Antibody variants against a bacterial transcriptional repressor

How can one antibody cover a surface that mixes aromatic rings, aliphatic side chains, exposed backbone and charges of both signs? It has to bury the nonpolar parts while giving polar groups partners to replace the water they lose. This is the problem posed by a site on a transcriptional repressor from Alphaproteobacteria.

Target sequence: MRDGLTRNETEVLALLRAADGPMSAYQLLSQMQHGPGAVAPPTVYRALKGLEDAGLVRKIETLRAWAAVKTDASGVVVICDDCGTVRTVTAPNLFETLHQSLEAEGFTEARQTIEVHGSCSDCTAGHRA

Starting antibody Fv: VH: QVQLQESGPGLVKPSQTLSLTCSFSGFSLKSPIHAVGWIRQPSGKGLEWLAHIDGRGNTDYNPSLKSRLTISKDTSKNQVSLKITSVTAADTAVYFCAHYLAYNYDFQYWGQGTLVTVSS VL: DIQMTQSTSSLSASVGDRVTITCRASQSTSAYVNWYQQKPGKAVKLLIYYVSVLESGVPSRFSGSGSGTDYTLTISSLQQEDFATYFCQQYYNNQFTFGQGTKLEIK

Predicted starting complex, target first:
């Protein structure tokens, strides 16, 4: 892992850590345009790739958005299709089982990404009628 | 897997209202993270964006056509509708609906398109 | 309002050639540019988003670049299946704007 972050990586990471949920590159670009010096669109995407390679952010593939990694990168991402809320759920038994199955097939995994779409408890509470 | 399909009348007379329906699967407009747009292409010409609607019901229209356009959704049927009033021969085109993720603004999945001809 | 201009409406090239298609915005917007491919009788296909990121399943011979007002789509080694019309697109000020298209003809 690289020890230092670029200025743009530092700013992107700070924005993602402060956000209530994942942000797209468009949203990050919009927030970064208030600082001195223009930020070109490819600069934001390069910073995101650098942060992802450093394990500091995770791409949410089905949303094309990024979130800061809080404890580790291997949690299950759950997405509410009703309100758009995104959470990470720790599922160590699932990831261990998957790891062992892939190891038995001779596949060396680099990373696991699991995204699940459904309805959150707040949205399902309205279904009791 | 996201799929979209347009349906429309094929032939419309001048001054009438053109009604188009986009039926889709693989996502829902109940969710605020999805959006559907309408784009048209006259024969031998480029692509022209018409309107969009997202899962929150927010809409925007091409300003040059806004007075004639209405976009709406039926979330329970997974459908988006577009109406164009007072059509002329200039409205003859292939009409596409397409999906994009909110805040990403690239049309990731497109329907095959439906030809609408405005002719007397 | 933003205009996206593809100054070349038609371009002829041979298989194996390096081809560059240009797109110019009427002003600098600090917004992303996307690229699409259209073949007759087929759905429009997203090739590149965020100026330079390949959509899944797009061959690595395609690339995008640019900033400010000038953007390019490059095909590093043209293939027979690349005969198509290519459009750039930008979203700015609550509007989607497409270029007029560049038709790529294979000699």
């Amino acid at each position: 892992m690289r020890d230092g972050l670029t200025r743009n990586e530092t700013e992107v990471l700070a924005l993602l850590r402060a956000a209530d949920g994942p942000m797209s590159a468009y949203q990050l670009l919009s927030q970064m345009q208030h600082g001195p010096g223009a930020v070109a669109p490819p600069t934001v995407y390069r910073a995101l790739k650098g942060l992802e390679d450093a394990g500091l952010v995770r791409k949410i593939e089905t949303l094309r958005a990024w979130a800061a990694v809080k404890t580790d990168a291997s949690g299950v991402v759950v997405i509410c299709d009703d309100c758009g809320t995104v959470r990470t759920v720790t599922a160590p038994n699932l990831f261990e089982t998957l790891h062992q199955s892939l190891e038995a097939e001779g596949f060396t995994e680099a990373r696991q990404t699991i995204e699940v779409h459904g309805s959150c408890s707040d949205c399902t509470a309205g279904h009791r009628a | 897997q996201v799929q979209l399909q347009e349906s429309g009348p094929g032939l419309v007379k001048p001054s009438q209202t053109l009604s188009l329906t986009c039926s889709f699967s693989g996502f829902s407009l109940k969710s605020p993270i999805h959006a559907v747009g309408w784009i048209r292409q006259p024969s031998g010409k480029g692509l022209e964006w018409l309107a969009h609607i997202d899962g929150r019901g927010n809409t925007d229209y091409n300003p040059s056509l806004k007075s004639r356009l209405t976009i709406s959704k039926d979330t329970s049927k997974n459908q988006v509708s577009l109406k164009i009033t007072s059509v002329t021969a200039a409205d003859t085109a292939v009409y596409f609906c397409a999906h994009y993720l909110a805040y990403n603004y690239d049309f990731q999945y497109w329907g095959q398109g439906t030809l609408v001809t405005v002719s007397s | 309002d933003i205009q996206m201009t593809q100054s070349t409406s038609s371009l002829s090239a041979s298989v194996g050639d390096r081809v560059t298609i240009t797109c110019r915005a009427s002003q600098s917007t600090s917004a992303y540019v996307n690229w699409y491919q259209q073949k007759p009788g087929k759905a429009v296909k997203l090739l590149i988003y965020y100026v330079s990121v390949l959509e899944s399943g797009v061959p690595s011979r395609f690339s995008g670049s640019g900033s400010g007002t000038d953007y390019t789509l490059t095909i590093s080694s043209l293939q027979q299946e690349d005969f198509a019309t290519y459009f750039c697109q930008q979203y700015y000020n609550n509007q989607f704007t497409f270029g007029q298209g560049t038709k790529l003809e294979i000699k």

HC and LC denote the binder's heavy and light chains, each numbered sequentially. Every structure here is computed, and every binding outcome is judged from those models without measurement. Each trial alters the reference, the best design so far.

Trial 1. What happens when HC Pro32 to Leu accompanies LC Tyr32 to Met?

Prediction: Computed binding goes down sharply. In the reference, HC Pro32 rests against target Cys83 and Gly84, while LC Tyr32 nestles among target Ala25, Tyr26, Leu29 and Pro41, hydrogen bonding to the backbone of Ala25 and Pro41. The variant has no reliable bound structure, and neither substitution can be blamed alone.

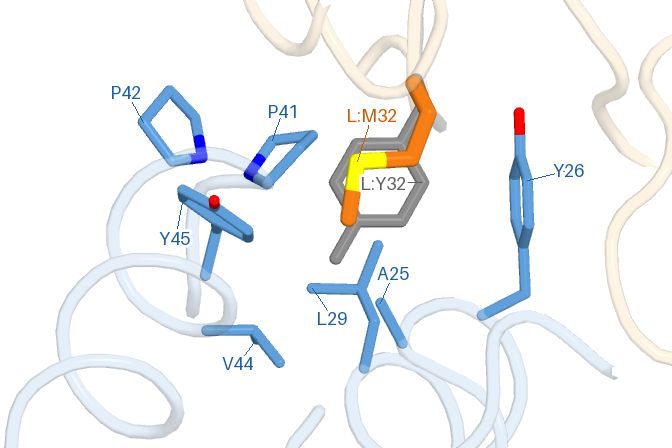
LC Tyr32 to Met is shown near target Ala25, Tyr26, Leu29 and Pro41, with the old side chain gray, the new one orange and the target blue. In every panel, a dashed line is a polar contact in that particular model; some don't hold up in repeat predictions, and the text doesn't count them.

Trial 2. How do HC Asn104 to Val, LC Tyr50 to Trp and LC Val53 to Tyr fare together?

Prediction: The variant underperforms badly in silico. Valine lacks the amide of HC Asn104, a residue that hydrogen bonds to the target Leu63 backbone. Both LC positions adjoin target Tyr45, so larger rings might crowd it, but the modelled complex is too uncertain to tell.

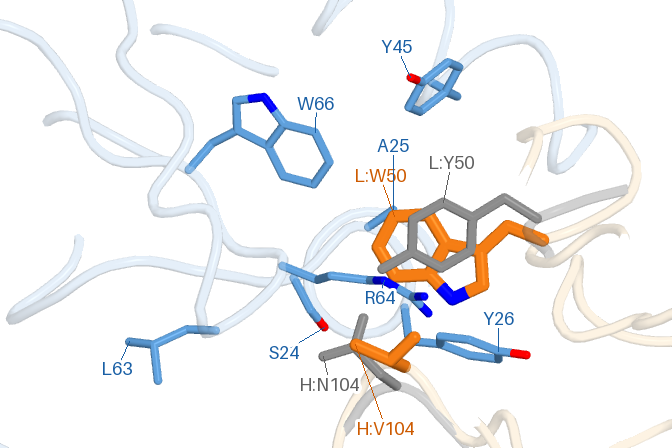
LC Tyr50 to Trp and HC Asn104 to Val are overlaid on the reference pose near target Tyr26, Tyr45, Leu63 and Arg64.

Trial 3. What follows from LC Tyr32 to Glu with LC Tyr50 to Gly?

Prediction: This design is predicted to bind more tightly. LC Glu32 gives up the tyrosine's backbone hydrogen bonds, stays against target Pro41 and hydrogen bonds to target Tyr45. LC Gly50 sheds a ring that lay against target Ala25, Tyr26 and Tyr45. Meanwhile LC Tyr49 reaches target Tyr45 and LC Val51 reaches target Pro41, although HC Leu101 leaves target Arg64. Less bulk may let the neighbors settle closer. Both substitutions enter the reference.

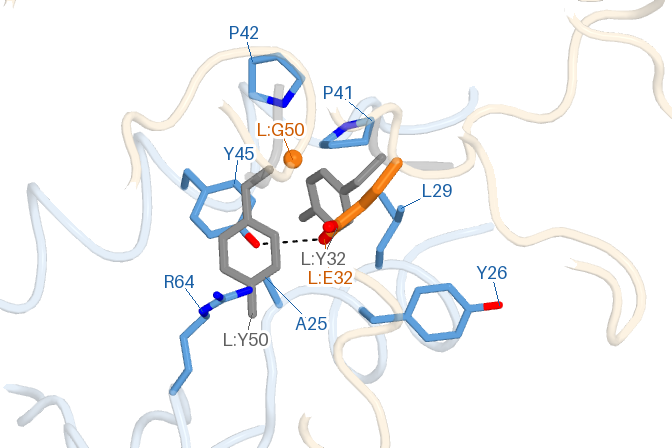
LC Tyr32 to Glu and LC Tyr50 to Gly appear with target Ala25, Tyr26, Pro41 and Tyr45.

Trial 4. What about HC Lys30 to His plus HC Ile33 to Met?

Prediction: Computed binding is about level, so the reference stands. At HC position 30, a salt bridge with target Asp82 becomes a hydrogen bond. HC Met33 keeps the contact with target Leu63 and extends to Ile79 and Asp81. The added packing may offset the lost charge pair.

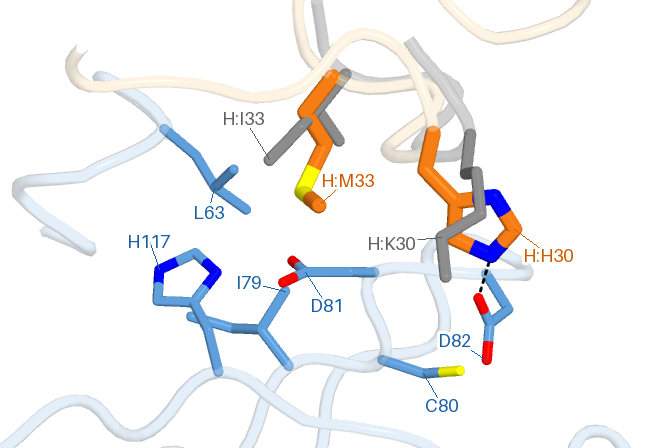
HC Lys30 to His and HC Ile33 to Met are drawn with target Leu63, Ile79, Asp81 and Asp82.

Trial 5. What does LC Glu32 to Leu do?

Prediction: The variant is predicted to bind more weakly. Leucine fits against target Ala25, Tyr26, Leu29 and Pro41 but cannot hydrogen bond to Tyr45. LC Tyr49 also parts from target Tyr45, HC Lys30 from target Asp82, and HC Asn104 from target Arg64. Nonpolar contact alone seems not to repay these losses.

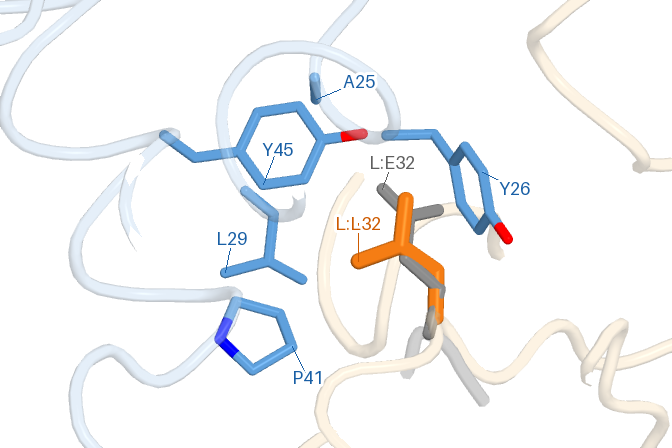
LC Glu32 to Leu is shown among target Ala25, Tyr26, Leu29, Pro41 and Tyr45.

Trial 6. What comes of HC Pro32 to Ser, HC Gln108 to Glu and LC Ser30 to Asp?

Prediction: Computed binding goes down. LC Asp30 gains a hydrogen bond to the target Gly37 backbone, but HC Ser32 loses the proline's contact with target Cys83, and the salt bridge from HC Lys30 to target Asp82 disappears. HC Glu108, like the glutamine, only grazes target Arg64. Proline may steady its loop, though no trial isolates that.

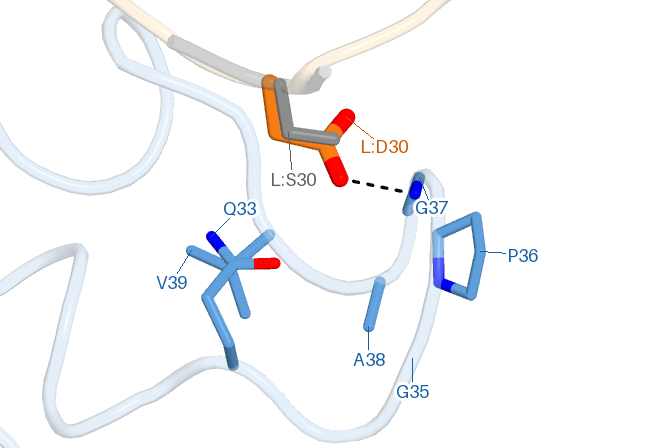
LC Ser30 to Asp appears beside target Gln33, Gly37, Ala38 and Val39.

Trial 7. How does LC Tyr91 to Leu compare?

Prediction: It falls far below the reference in silico. LC Tyr91, in the third LC binding loop, leans on target Tyr26, and the leucine variant cannot be placed with confidence. This lone substitution suggests that the ring's reach or flat shape matters.

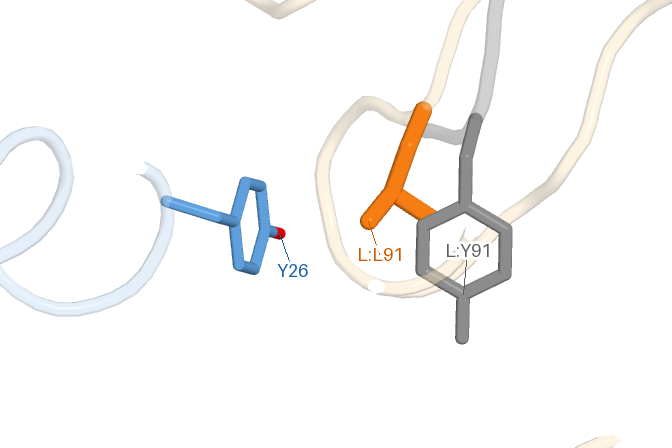
LC Tyr91 to Leu is drawn next to target Tyr26.

Trial 8. What is the effect of LC Gly50 to Tyr?

Prediction: Much weaker binding is predicted. Glycine only skims target Pro41, Pro42 and Tyr45, yet restoring the ring leaves no dependable complex. The starting design accommodates this tyrosine alongside LC Tyr32, so the trouble probably depends on context, perhaps the arrangement adopted with LC Glu32.

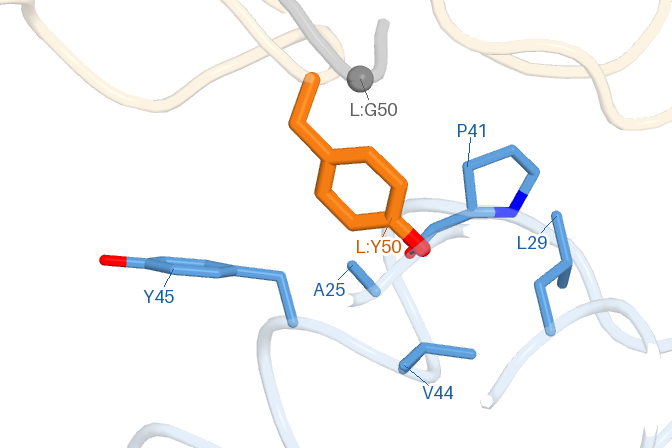
LC Gly50 to Tyr is shown near target Ala25, Pro41 and Tyr45.

Trial 9. And LC Ser30 to Thr with LC Gly50 to Gln?

Prediction: Computed binding drops steeply. Both original residues make only glancing contact, LC Ser30 near target Gln33 and Val39, and LC Gly50 near target Tyr45. Larger side chains may obstruct close approach, but there is no trustworthy structure to confirm it.

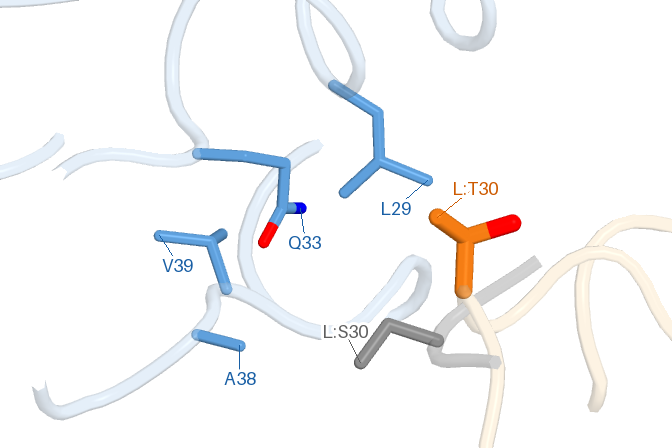
LC Ser30 to Thr is overlaid on the reference pose beside target Leu29, Gln33, Ala38 and Val39.

Trial 10. Where do HC Arg56 to Trp and LC Val53 to Tyr lead?

Prediction: The pair underperforms by a wide margin in silico. HC Arg56 hardly reaches target Cys83, whereas LC Val53 sits against target Tyr45. As in trial 2, a design with LC Tyr53 has no convincing placement, but neither trial tests that substitution alone.

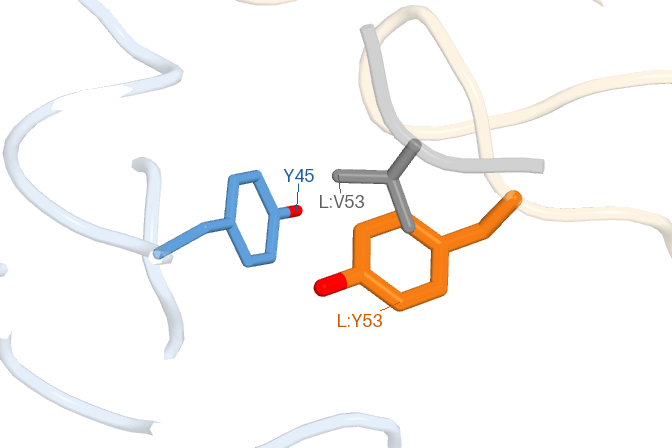
LC Val53 to Tyr appears beside target Tyr45.

Trial 11. What if LC Tyr49 to Ser joins LC Gly50 to Tyr?

Prediction: The design is predicted to bind far more weakly. LC Tyr49, a framework residue, spans target Tyr45 and Arg64, which serine is probably too short to do. No clear complex emerges, so removing the adjacent ring does not rescue LC Tyr50.

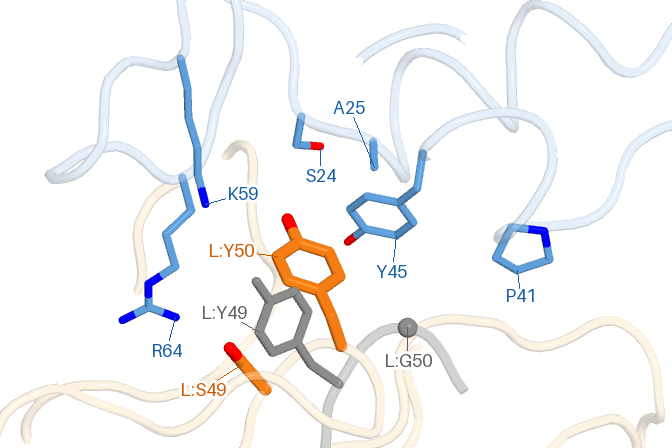
LC Tyr49 to Ser and LC Gly50 to Tyr are drawn with target Pro41, Tyr45 and Arg64.

Trial 12. How do LC Ser30 to Ile and LC Gly50 to Ile perform?

Prediction: Computed binding falls a long way. Branched, nonpolar side chains replace small residues that only brush the target around Pro41. The new contacts are uncertain, but crowding would fit both this result and trial 9.

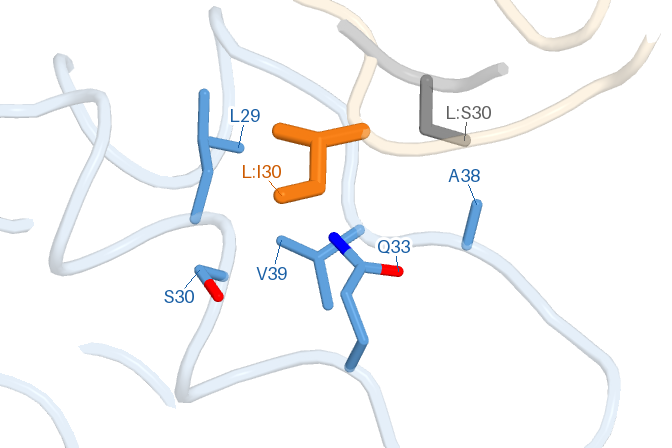
LC Ser30 to Ile is shown near target Leu29, Gln33, Ala38 and Val39.

Trial 13. What changes with LC Glu55 to Asp?

Prediction: Computed binding is essentially unchanged, and the reference keeps glutamate. The shorter aspartate loses the salt bridge to target Arg64. That bridge may add little, perhaps because HC Asp106 also pairs with this arginine.

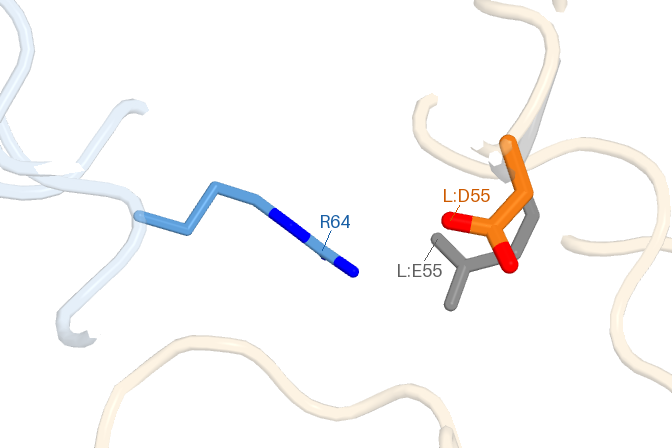
LC Glu55 to Asp appears with target Arg64.

Trial 14. What results from HC Tyr103 to Asn?

Prediction: The variant outperforms the reference in silico and replaces it. In the third HC binding loop, either residue makes a backbone hydrogen bond to target Ser24 and lies against target Gln27. The contacts do not explain the gain.

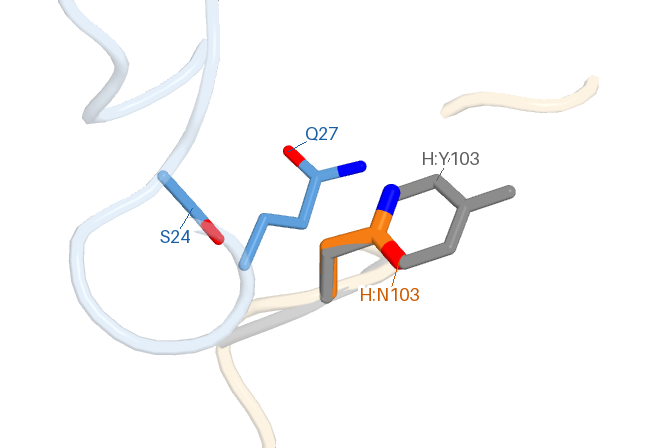
HC Tyr103 to Asn is drawn beside target Ser24 and Gln27.

Trial 15. What do HC Ile33 to His, LC Glu32 to Tyr and LC Val53 to Gln do together?

Prediction: Computed binding goes up, and all three are carried forward. HC His33 stays on target Leu63 and adds a hydrogen bond to the target Gly84 backbone. LC Tyr32 covers target Ala25, Tyr26, Leu29 and Pro41, as leucine does, while preserving glutamate's hydrogen bond to target Tyr45. LC Gln53 remains against that tyrosine, and HC Ser31 loses a hydrogen bond to the target Asp81 backbone. Combining packing with hydrogen bonding plausibly helps, though the credit cannot be divided.

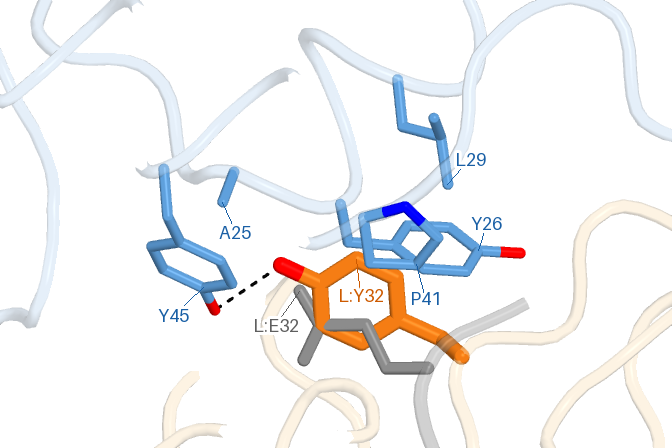
LC Glu32 to Tyr is shown among target Ala25, Tyr26, Leu29, Pro41 and Tyr45.

Trial 16. How does the design respond to HC Gln108 to Glu, LC Gly50 to Tyr and LC Gln53 to Val?

Prediction: It is predicted to bind more weakly. HC Glu108 gains a salt bridge with target Arg64, LC Tyr50 meets target Ala25, Tyr26, Tyr45 and Arg64, and LC Val53 still touches target Tyr45. New hydrogen bonds to the target backbone join HC Asn104 to Arg64 and LC Tyr32 to Pro41. However, LC Tyr32 and LC Tyr49 both lose hold of target Tyr45, which may outweigh these gains.

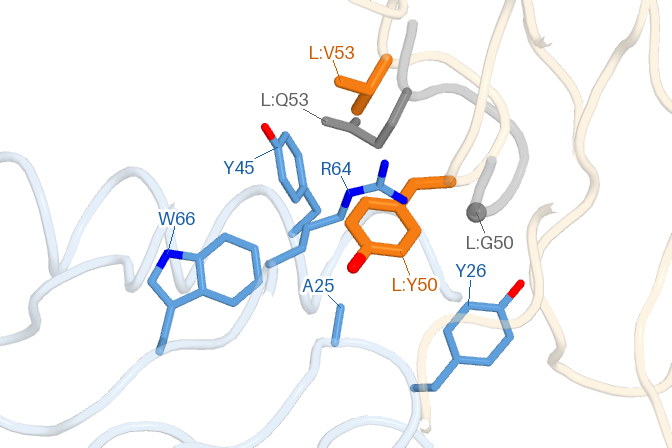
LC Gly50 to Tyr and LC Gln53 to Val appear with target Ala25, Tyr26, Tyr45 and Arg64.

The best design overall comes from trial 15 and is predicted to bind far more tightly than the start, with a confidently modelled interface. Its net substitutions are HC Ile33 to His, HC Tyr103 to Asn, LC Tyr50 to Gly and LC Val53 to Gln.

Final sequence: VH: QVQLQESGPGLVKPSQTLSLTCSFSGFSLKSPHHAVGWIRQPSGKGLEWLAHIDGRGNTDYNPSLKSRLTISKDTSKNQVSLKITSVTAADTAVYFCAHYLANNYDFQYWGQGTLVTVSS VL: DIQMTQSTSSLSASVGDRVTITCRASQSTSAYVNWYQQKPGKAVKLLIYGVSQLESGVPSRFSGSGSGTDYTLTISSLQQEDFATYFCQQYYNNQFTFGQGTKLEIK

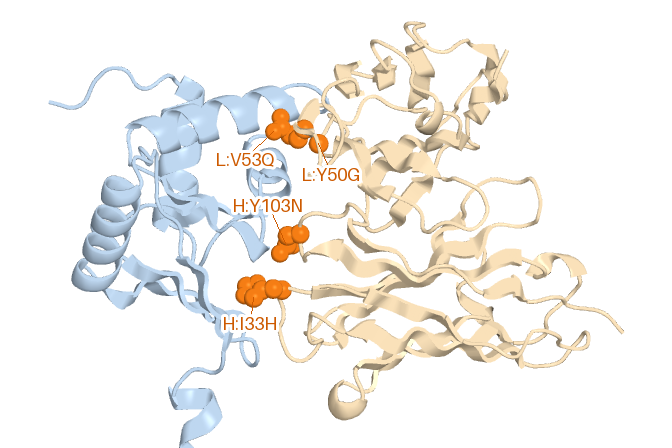
The whole final complex shows the target in pale blue and the binder in pale orange, with side chains that differ from the start as orange spheres.

What does this target want from a binder? The predictions favor aromatic side chains around its helical surface: LC Tyr91 against target Tyr26, LC Tyr49 across target Tyr45 and Arg64, and LC Tyr32 covering the nonpolar patch while hydrogen bonding to target Tyr45. Glycine at LC position 50 appears to leave room for this arrangement.

On the HC side, they favor the compact, polar Asn103 over tyrosine. The best model also has HC Ser31, His33 and Asn104 hydrogen bonding to the target backbone, HC Pro32 and Leu101 supplying nonpolar contact, and HC Asp106 pairing with target Arg64.

They disfavor leucine at LC positions 32 and 91, added bulk at LC position 50 and, less certainly, tyrosine at LC position 53 or replacing HC Pro32. Further salt bridges to target Arg64 seem to matter less than preserving the fit around target Tyr45.